Mutations in an antibody Fv directed at pyocin activator protein PrtN

The target is pyocin activator protein PrtN from Snodgrassella alvi.

Target sequence: MKKYDYKPAIPLNVVIEDWFPDLTFATAKKKAAKQQLPFPVFKIRPSNKAPYMVRILDLANTLKRTSDVAVEDWTSMHI

Starting Fv, numbered sequentially along each chain: VH: EVQLVQSGAEVKKPGESLKISCKGSGYTSKFDGIGWVRQMPGKGLEWMGIISPDSSRTRYSPSFQGQVTISADKSITTAYLQWSSLKASDTAMYYCARLGLLRILDYWGQGTLVTVSS VL: DIVMTQTPLSSPVTLGQPASISCRSSQSLELVPGFDLLSWLQQRPGQPPRLLIYDVSNRFSGVPDRFSGSGAGTDFTLKISRVEAEDVGVYYCMQNLQLPLTFGGGTKVEIK

Co-folded model of the target and the binder:
Amino acid sequence: MKKYDYKPAIPLNVVIEDWFPDLTFATAKKKAAKQQLPFPVFKIRPSNKAPYMVRILDLANTLKRTSDVAVEDWTSMHI
Amino acid sequence: EVQLVQSGAEVKKPGESLKISCKGSGYTSKFDGIGWVRQMPGKGLEWMGIISPDSSRTRYSPSFQGQVTISADKSITTAYLQWSSLKASDTAMYYCARLGLLRILDYWGQGTLVTVSS
Amino acid sequence: DIVMTQTPLSSPVTLGQPASISCRSSQSLELVPGFDLLSWLQQRPGQPPRLLIYDVSNRFSGVPDRFSGSGAGTDFTLKISRVEAEDVGVYYCMQNLQLPLTFGGGTKVEIK
């Protein structure tokens, strides 16, 4: 977590810039409001102006699952 | 199976333009884009930049910003690398590679050899 | 930019013997404890690179179990337990923590 200055959560825009280069931040905000991102997001307070935040542990779990997607969908053919 | 197939080798003169291609197929999972990597003769690997085909958003390595153009045509799942005016120092092997969500370069094209000589 | 430094430059090895390749990064590659973003690539003579190891120690699909990765923080190692003729080539470490993506200078493995 040194990359994020040991913060337990960071703003959504930083996450998108760092890890999801195929999304614009505007699109990411729309997906966040619809709960359509692959990771949980939250707001510190209930306000439309409050930024979406991402817990670093939730980000890491999402990224780990994605890196493990190299596991093939082959298992159903090998009894 | 994911496959990346690149256009053929090129022999060019300084000052000429060039556009090389990387056509992807077999995409069964989400990925973040197609990246371009240069390998100069006898040298290591250098990351040039990435394009996300769906959004056409590009990110360049600072060393290549303004030196090349990366583009895509998502209707044919093809990414491009182009020069407006080649230099002899552009002689190299150019690879495309798929970037997963962790920026892992998991599948690679066969490479395109570009030779620029007077 | 994160600088990646590999040693040795060349690793001549007798068939069936182990090989060990070191990679050091100028900054920690740790995102969270136990999750470092370091990959290993193999480039056989005349071929494109291919992914061997991701996330320090995970073998990519089709990679033989004689390849293993270890390390954390700034120090990482690729090991080949018993070198075979098909393992000849150049091995690169790569960090995927931040852009620009950066590679080590390469280690040539060859049979002596």
């Amino acid at each position: 977590m040194k990359k994020y200055d040991y913060k337990p959560a960071i703003p959504l825009n930083v996450v998108i810039e760092d890890w999801f280069p195929d999304l614009t931040f505007a699109t990411a905000k729309k997906k966040a409001a619809k709960q359509q991102l692959p990771f949980p997001v939250f707001k510190i307070r209930p306000s439309n102006k409050a930024p979406y935040m991402v817990r670093i542990l939730d980000l890491a779990n999402t990224l780990k699952r994605t890196s493990d997607v190299a596991v093939e969908d082959w298992t159903s053919m090998h009894i | 199976e994911v496959q990346l197939v690149q256009s053929g080798a090129e022999v060019k003169k300084p000052g000429e333009s060039l556009k090389i291609s990387c056509k992807g197929s077999g995409y069964t999972s989400k990925f973040d884009g197609i990246g371009w990597v240069r390998q100069m003769p006898g040298k290591g690997l250098e990351w040039m930049g990435i394009i996300s085909p769906d959004s056409s958003r590009t990110r360049y390595s600072p060393s290549f910003q303004g030196q090349v153009t990366i583009s895509a045509d998502k209707s044919i799942t093809t990414a491009y690398l182009q020069w407006s005016s080649l230099k002899a120092s552009d002689t190299a092997m150019y690879y495309c590679a798929r970037l997963g969500l962790l920026r892992i370069l998991d599948y690679w094209g066969q490479g395109t050899l570009v030779t620029v000589s007077s | 930019d994160i600088v990646m430094t590999q040693t040795p430059l060349s690793s001549p090895v007798t068939l069936g013997q182990p090989a060990s390749i070191s990679c050091r990064s100028s900054q920690s590659l740790e995102l969270v404890p136990g999750f470092d973003l370091l990959s290993w690539l193999q480039q056989r003579p005349g071929q494109p690179p291919r992914l061997l190891i991701y996330d320090v120690s995970n073998r990519f699909s089709g990679v033989p179990d004689r390849f293993s990765g270890s390390g954390a923080g700034t120090d990482f190692t690729l090991k080949i337990s018993r070198v075979e003729a098909e393992d000849v080539g150049v091995y690169y470490c790569m960090q995927n923590l931040q852009l620009p993506l950066t590679f080590g200078g390469g280690t040539k493995v060859e049979i002596k």

All structures and changes in binding described here are predictions, not measurements.

The first design carries light-chain Leu31→Met in CDR-L1, where leucine rests against target Trp19 and Ala60. With Met31 in place, the binder is predicted to outbind the starting Fv, and it becomes the working design. Methionine keeps both contacts and adds target Met1, Leu59 and Leu63, probably because a longer, unbranched side chain follows this hydrophobic surface more closely.

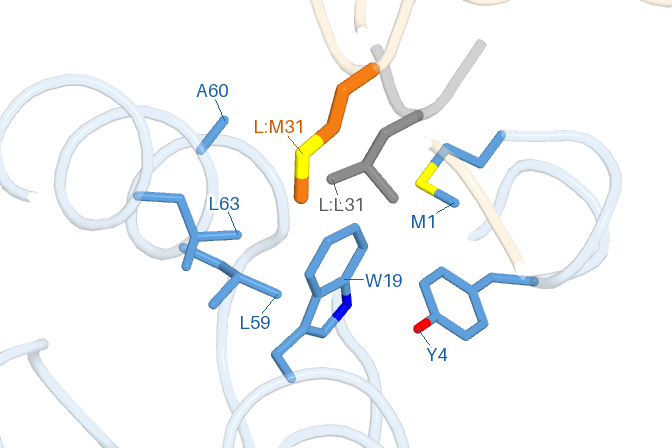
Light-chain Leu31→Met near target Met1, Trp19, Leu59, Ala60 and Leu63, with the old side chain gray, the new one orange and target residues blue. Only one of the repeated predictions is pictured each time, with dashes for its possible hydrogen bonds; the text follows the consensus of the predictions, so the two can differ.

The next design combines heavy-chain Leu101→Phe + light-chain Met31→Tyr. Leu101, in CDR-H3, touches target Thr66, while Met31 covers the patch around target Trp19. Versus the working design, the pair is predicted to bind far worse and is dropped. No reliable binding geometry emerges, so contacts cannot show which larger side chain is responsible.

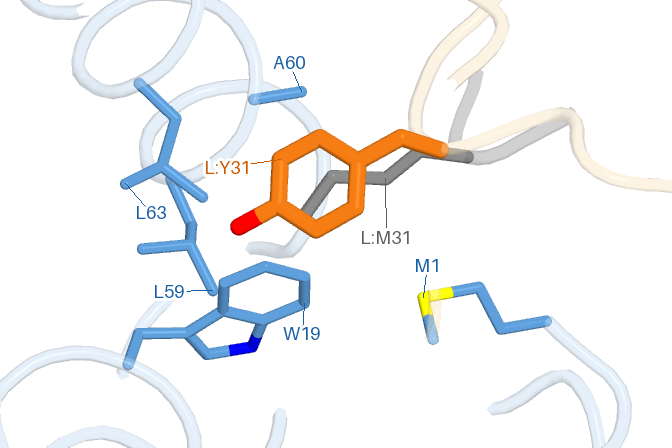
Light-chain Met31→Tyr, overlaid on the earlier pose, with target Met1, Trp19, Leu59, Ala60 and Leu63.

Heavy-chain Asp54→Gly + light-chain Asp55→Lys replaces two aspartates. The first, in CDR-H2, lies against target Asp22; the second, in CDR-L2, hydrogen-bonds to target Ser67 near Asp68. So modified, the binder is expected to engage the target more readily, and both mutations are kept. The Gly54 backbone hydrogen-bonds to target Asp22, while Lys55 retains the Ser67 bond and forms a salt bridge with Asp68. Relief of charge repulsion is a likely reason, though neither mutation is tested alone.

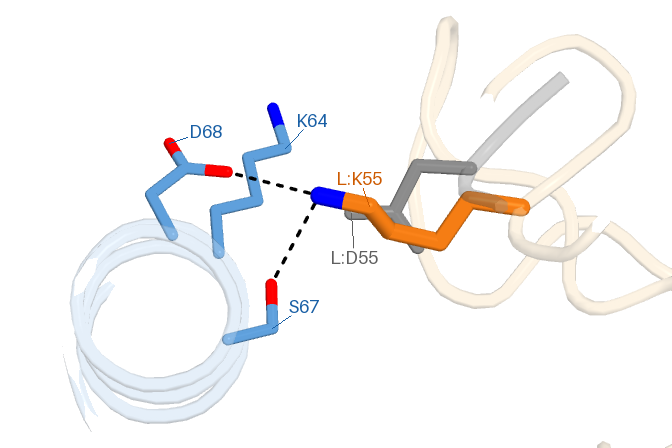
Light-chain Asp55→Lys with target Lys64, Ser67 and Asp68.

Heavy-chain Arg103→Tyr + light-chain Met31→Tyr alters two residues that touch target Trp19. Arg103, in CDR-H3, also hydrogen-bonds to the target's Asp18 backbone and lies near its Lys3. Relative to the working design, predicted affinity decreases sharply, and the pair is discarded. The variant cannot be placed confidently on the target, leaving the cause unresolved.

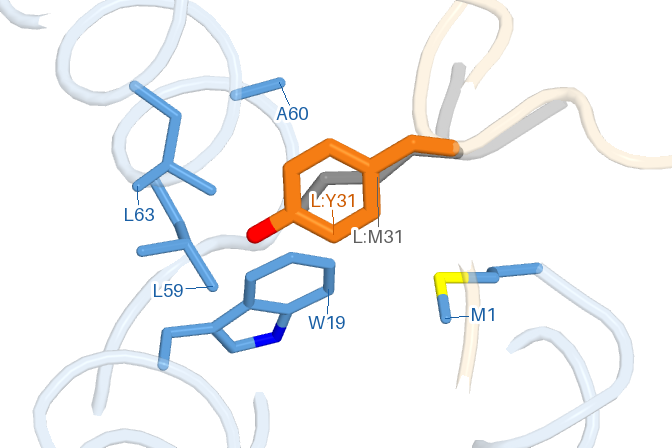
Light-chain Met31→Tyr, superimposed on the earlier pose, beside target Met1, Trp19, Leu59, Ala60 and Leu63.

Heavy-chain Pro53→Leu changes a CDR-H2 residue that only grazes target Asp22. The mutation pushes predicted binding downward, so proline stays. Leucine finds no lasting contact, and neighboring heavy-chain Ser52 and Ser55 lose interactions with target Asp22, with Ser55 also leaving Thr24. Proline probably matters by holding the loop in shape.

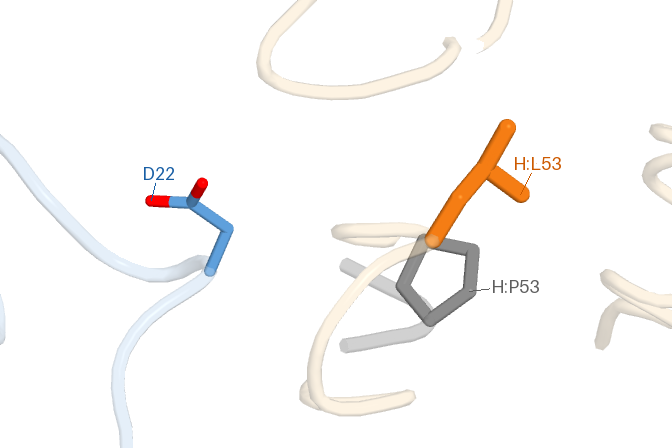
Heavy-chain Pro53→Leu with target Asp22.

Light-chain Met31→Tyr is next made alone, replacing the side chain that spans target Met1, Trp19, Leu59, Ala60 and Leu63. With Tyr31 in place, the binder is predicted to underperform the working design, and methionine is retained. Tyrosine reaches target Lys3 and Tyr4 and forms a backbone hydrogen bond with Met1, but loses Leu59, while light-chain Val32 loses target Leu57. The rigid ring seems to fit this patch less well despite its new contacts.

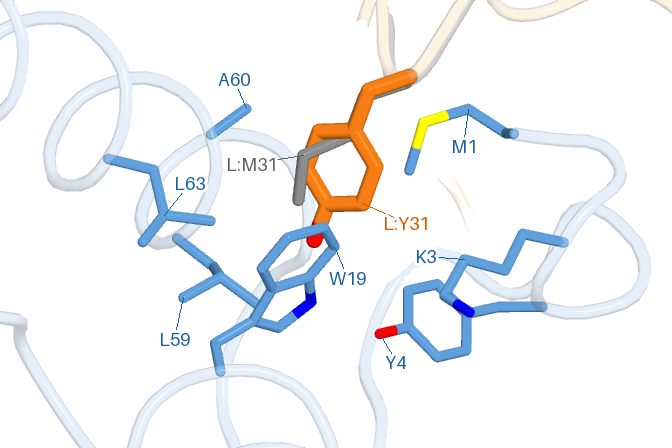
Light-chain Met31→Tyr with target Met1, Lys3, Tyr4, Trp19, Leu59, Ala60 and Leu63.

Heavy-chain Arg103→Met removes the positive charge near target Lys3, at a position contacting target Trp19 and the Asp18 backbone. Versus the working design, it is predicted to bind equally well and is not adopted. Methionine touches target Pro21 instead, and heavy-chain Arg57 and Arg59 gain salt bridges with target Glu17. These gains and the reduced repulsion may offset the lost hydrogen bond.

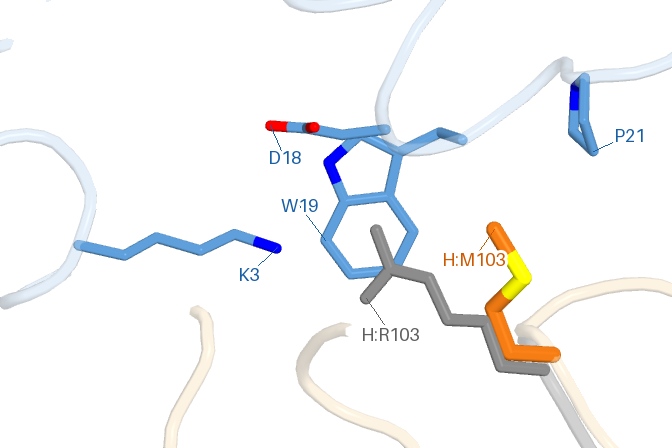
Heavy-chain Arg103→Met with target Lys3, Asp18, Trp19 and Pro21.

Light-chain Phe35→Tyr adds a hydroxyl to a CDR-L1 ring lying on target Ala60, Leu63 and Lys64. The binder is now expected to bind far less readily than the working design, and the mutation is rejected. Tyrosine hydrogen-bonds to target Asp68 but leaves Ala60 and Leu63, and light-chain Met31 and Val32 also lose hydrophobic contacts. Accommodating the hydroxyl may pull the loop off the target helix.

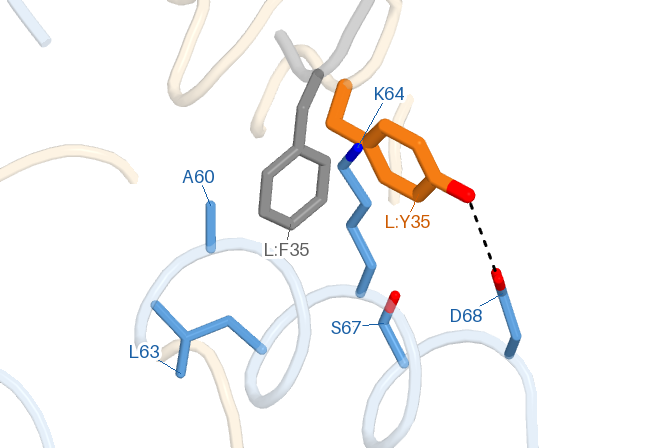
Light-chain Phe35→Tyr with target Ala60, Leu63, Lys64 and Asp68.

Light-chain Phe35→Trp enlarges the same ring over target Ala60, Leu63 and Lys64. Computed affinity decreases relative to the working design, so phenylalanine remains. Tryptophan touches the same residues, so the contacts do not explain the loss, although its bulk may fit less comfortably.

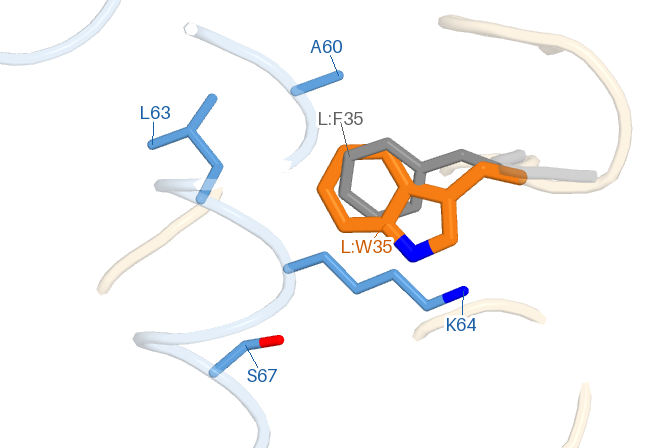
Light-chain Phe35→Trp with target Ala60, Leu63, Lys64 and Ser67.

Heavy-chain Ser52→Asp changes a CDR-H2 residue nestled against target Pro21 and Asp22. It moves predicted binding downward and is not kept. Aspartate holds Pro21 but loses Asp22, and heavy-chain Ser55 loses target Thr24. Repulsion between the new carboxylate and target Asp22 is a plausible cause.

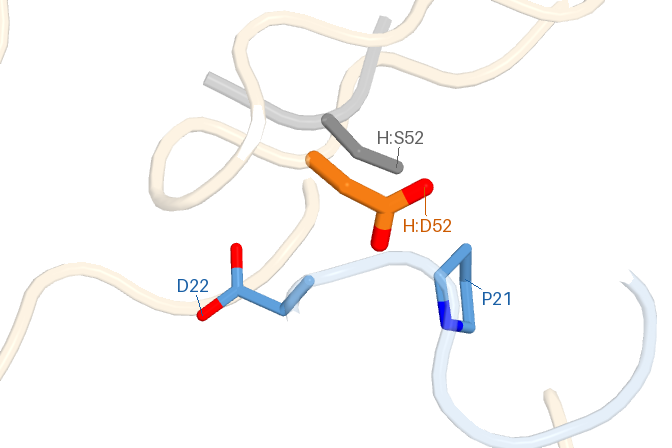
Heavy-chain Ser52→Asp with target Pro21 and Asp22.

Heavy-chain Lys30→Arg replaces a CDR-H1 lysine in marginal contact with target Asp22. With Arg30 in place, the binder is predicted to roughly match the working design, which stays unchanged. Arginine forms a salt bridge with Asp22, but the cost of desolvating and ordering the side chain may cancel the benefit.

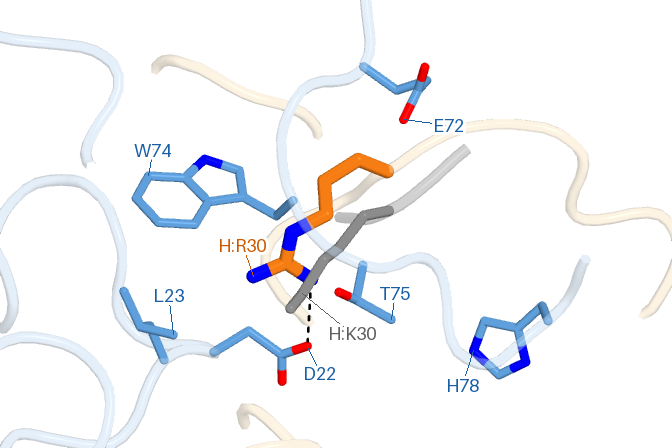
Heavy-chain Lys30→Arg with target Asp22, Leu23, Glu72 and Trp74.

Heavy-chain Arg103→Lys shortens the basic residue that touches target Trp19, bonds to the Asp18 backbone and approaches Lys3. Versus the working design, it is predicted to bind better, and it is carried forward. Lysine keeps the hydrogen bond without the close approach to target Lys3, although the Trp19 contact and the salt bridge from light-chain Lys55 to target Asp68 disappear. The gain may come from easing repulsion while preserving the bond that methionine gives up.

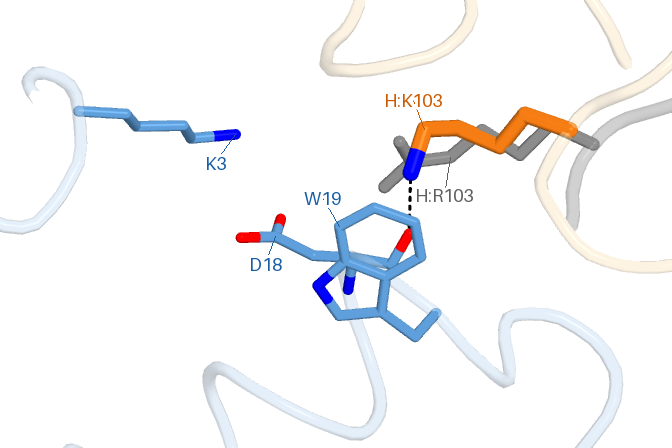
Heavy-chain Arg103→Lys with target Lys3, Asp18 and Trp19.

Heavy-chain Arg57→Ser + light-chain Phe35→Glu follows. Arg57, in CDR-H2, hydrogen-bonds to the target backbone at Phe20, Pro21 and Leu23, and Phe35 covers target Ala60, Leu63 and Lys64. Carrying both mutations, the binder is expected to bind far less readily, and the working design stands. No dependable pose is obtained. Losing the hydrogen bonds and charging a hydrophobic contact could each contribute, but their effects cannot be separated.

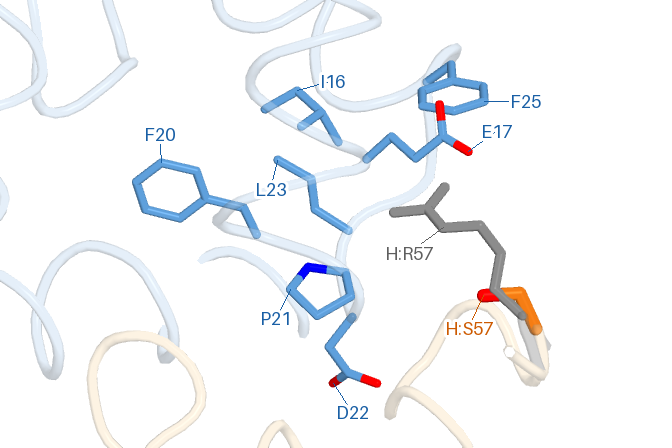
Heavy-chain Arg57→Ser, overlaid on the earlier pose, with target Glu17, Phe20, Pro21 and Leu23.

In heavy-chain Phe31→Tyr + light-chain Val32→Ala, the CDR-H1 phenylalanine only brushes target Asp22, while the CDR-L1 valine sits on target Leu57 and Ala60. Predicted affinity is roughly maintained relative to the working design, and neither mutation is adopted. Tyrosine stays peripheral and alanine scarcely reaches the valine's partners. New heavy-chain contacts with target Glu17, Glu72 and Trp74 may compensate, or the valine may contribute little.

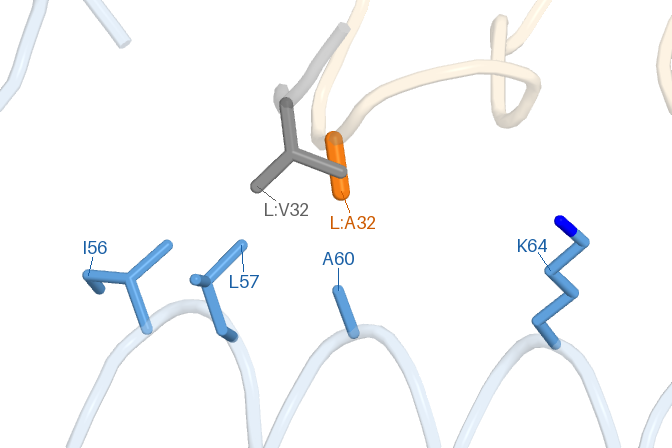
Light-chain Val32→Ala with target Ile56, Leu57, Ala60 and Lys64.

Light-chain Val32→Ser puts a small polar residue where valine meets target Leu57 and Ala60. It leaves predicted binding essentially unmoved, and valine stays. Serine makes only slight contact, while elsewhere light-chain Tyr54 meets target Val71 and light-chain Lys55 regains its salt bridge. As with alanine, the result suggests that the valine's contacts are dispensable.

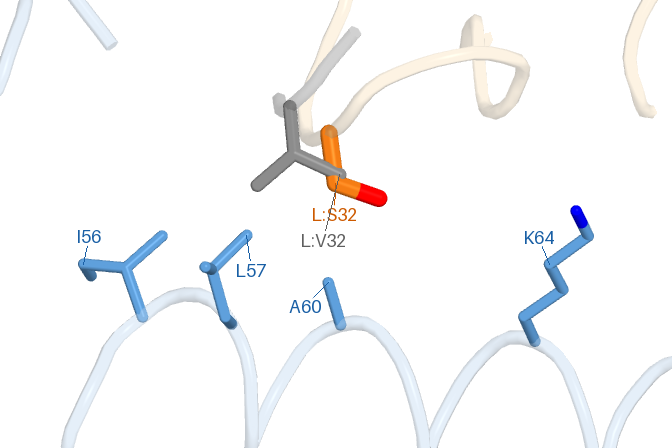
Light-chain Val32→Ser with target Ile56, Leu57, Ala60 and Lys64.

Heavy-chain Leu101→Phe is made alone, at a leucine that now touches target Ser67. With Phe101 in place, the binder is predicted to be about level with the working design, and leucine is retained. The ring adds target Leu63, Thr66 and Met77, and the contacts do not explain why this brings no gain. Its tolerance here suggests that light-chain Tyr31, alone or through the combination, accounts for much of their earlier joint loss.

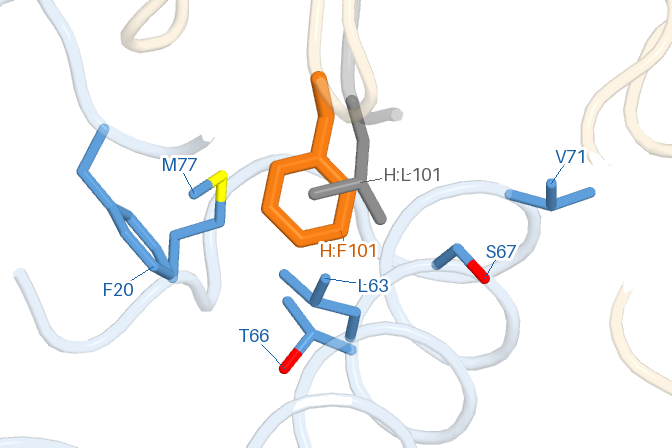
Heavy-chain Leu101→Phe with target Leu63, Thr66, Ser67 and Met77.

The best design overall carries heavy-chain Asp54→Gly + heavy-chain Arg103→Lys + light-chain Leu31→Met + light-chain Asp55→Lys. It is predicted to bind far better than the starting Fv, with moderate confidence in the modelled interface.

Final sequence: VH: EVQLVQSGAEVKKPGESLKISCKGSGYTSKFDGIGWVRQMPGKGLEWMGIISPGSSRTRYSPSFQGQVTISADKSITTAYLQWSSLKASDTAMYYCARLGLLKILDYWGQGTLVTVSS VL: DIVMTQTPLSSPVTLGQPASISCRSSQSLEMVPGFDLLSWLQQRPGQPPRLLIYKVSNRFSGVPDRFSGSGAGTDFTLKISRVEAEDVGVYYCMQNLQLPLTFGGGTKVEIK

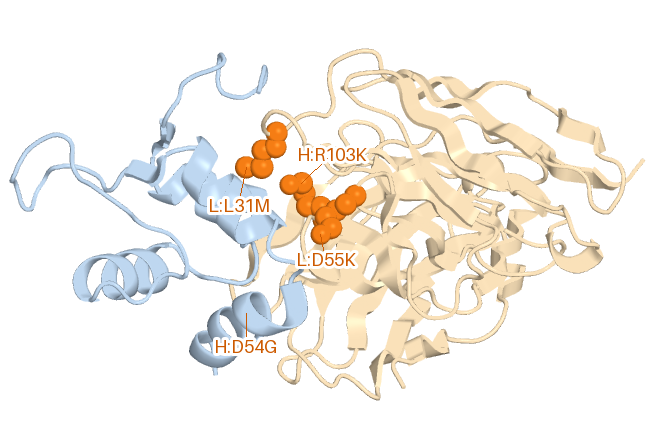
The final complex, with the target pale blue, the binder pale orange and side chains that differ from the start as orange spheres.

For this target, the predictions favor closely fitting nonpolar side chains over its Trp19, Leu59, Ala60 and Leu63: flexible methionine at light-chain 31 and phenylalanine at light-chain 35. Tyrosine at either position, or tryptophan at 35, is disfavored. At the target loop from Phe20 to Thr24, they favor backbone hydrogen bonds from a CDR-H2 that keeps heavy-chain Ser52 and Pro53, and probably Ser55 and Arg57. Acidic residues facing target Asp22 or Asp68 appear best avoided, with heavy-chain Gly54 and light-chain Lys55 favored as a pair. Lysine is preferred at heavy-chain 103, where it reaches the target's Asp18 backbone without crowding Lys3. Heavy-chain 30, 31 and 101 and light-chain 32 tolerate the substitutions tried, and an added salt bridge or broader contact does not by itself improve predicted binding.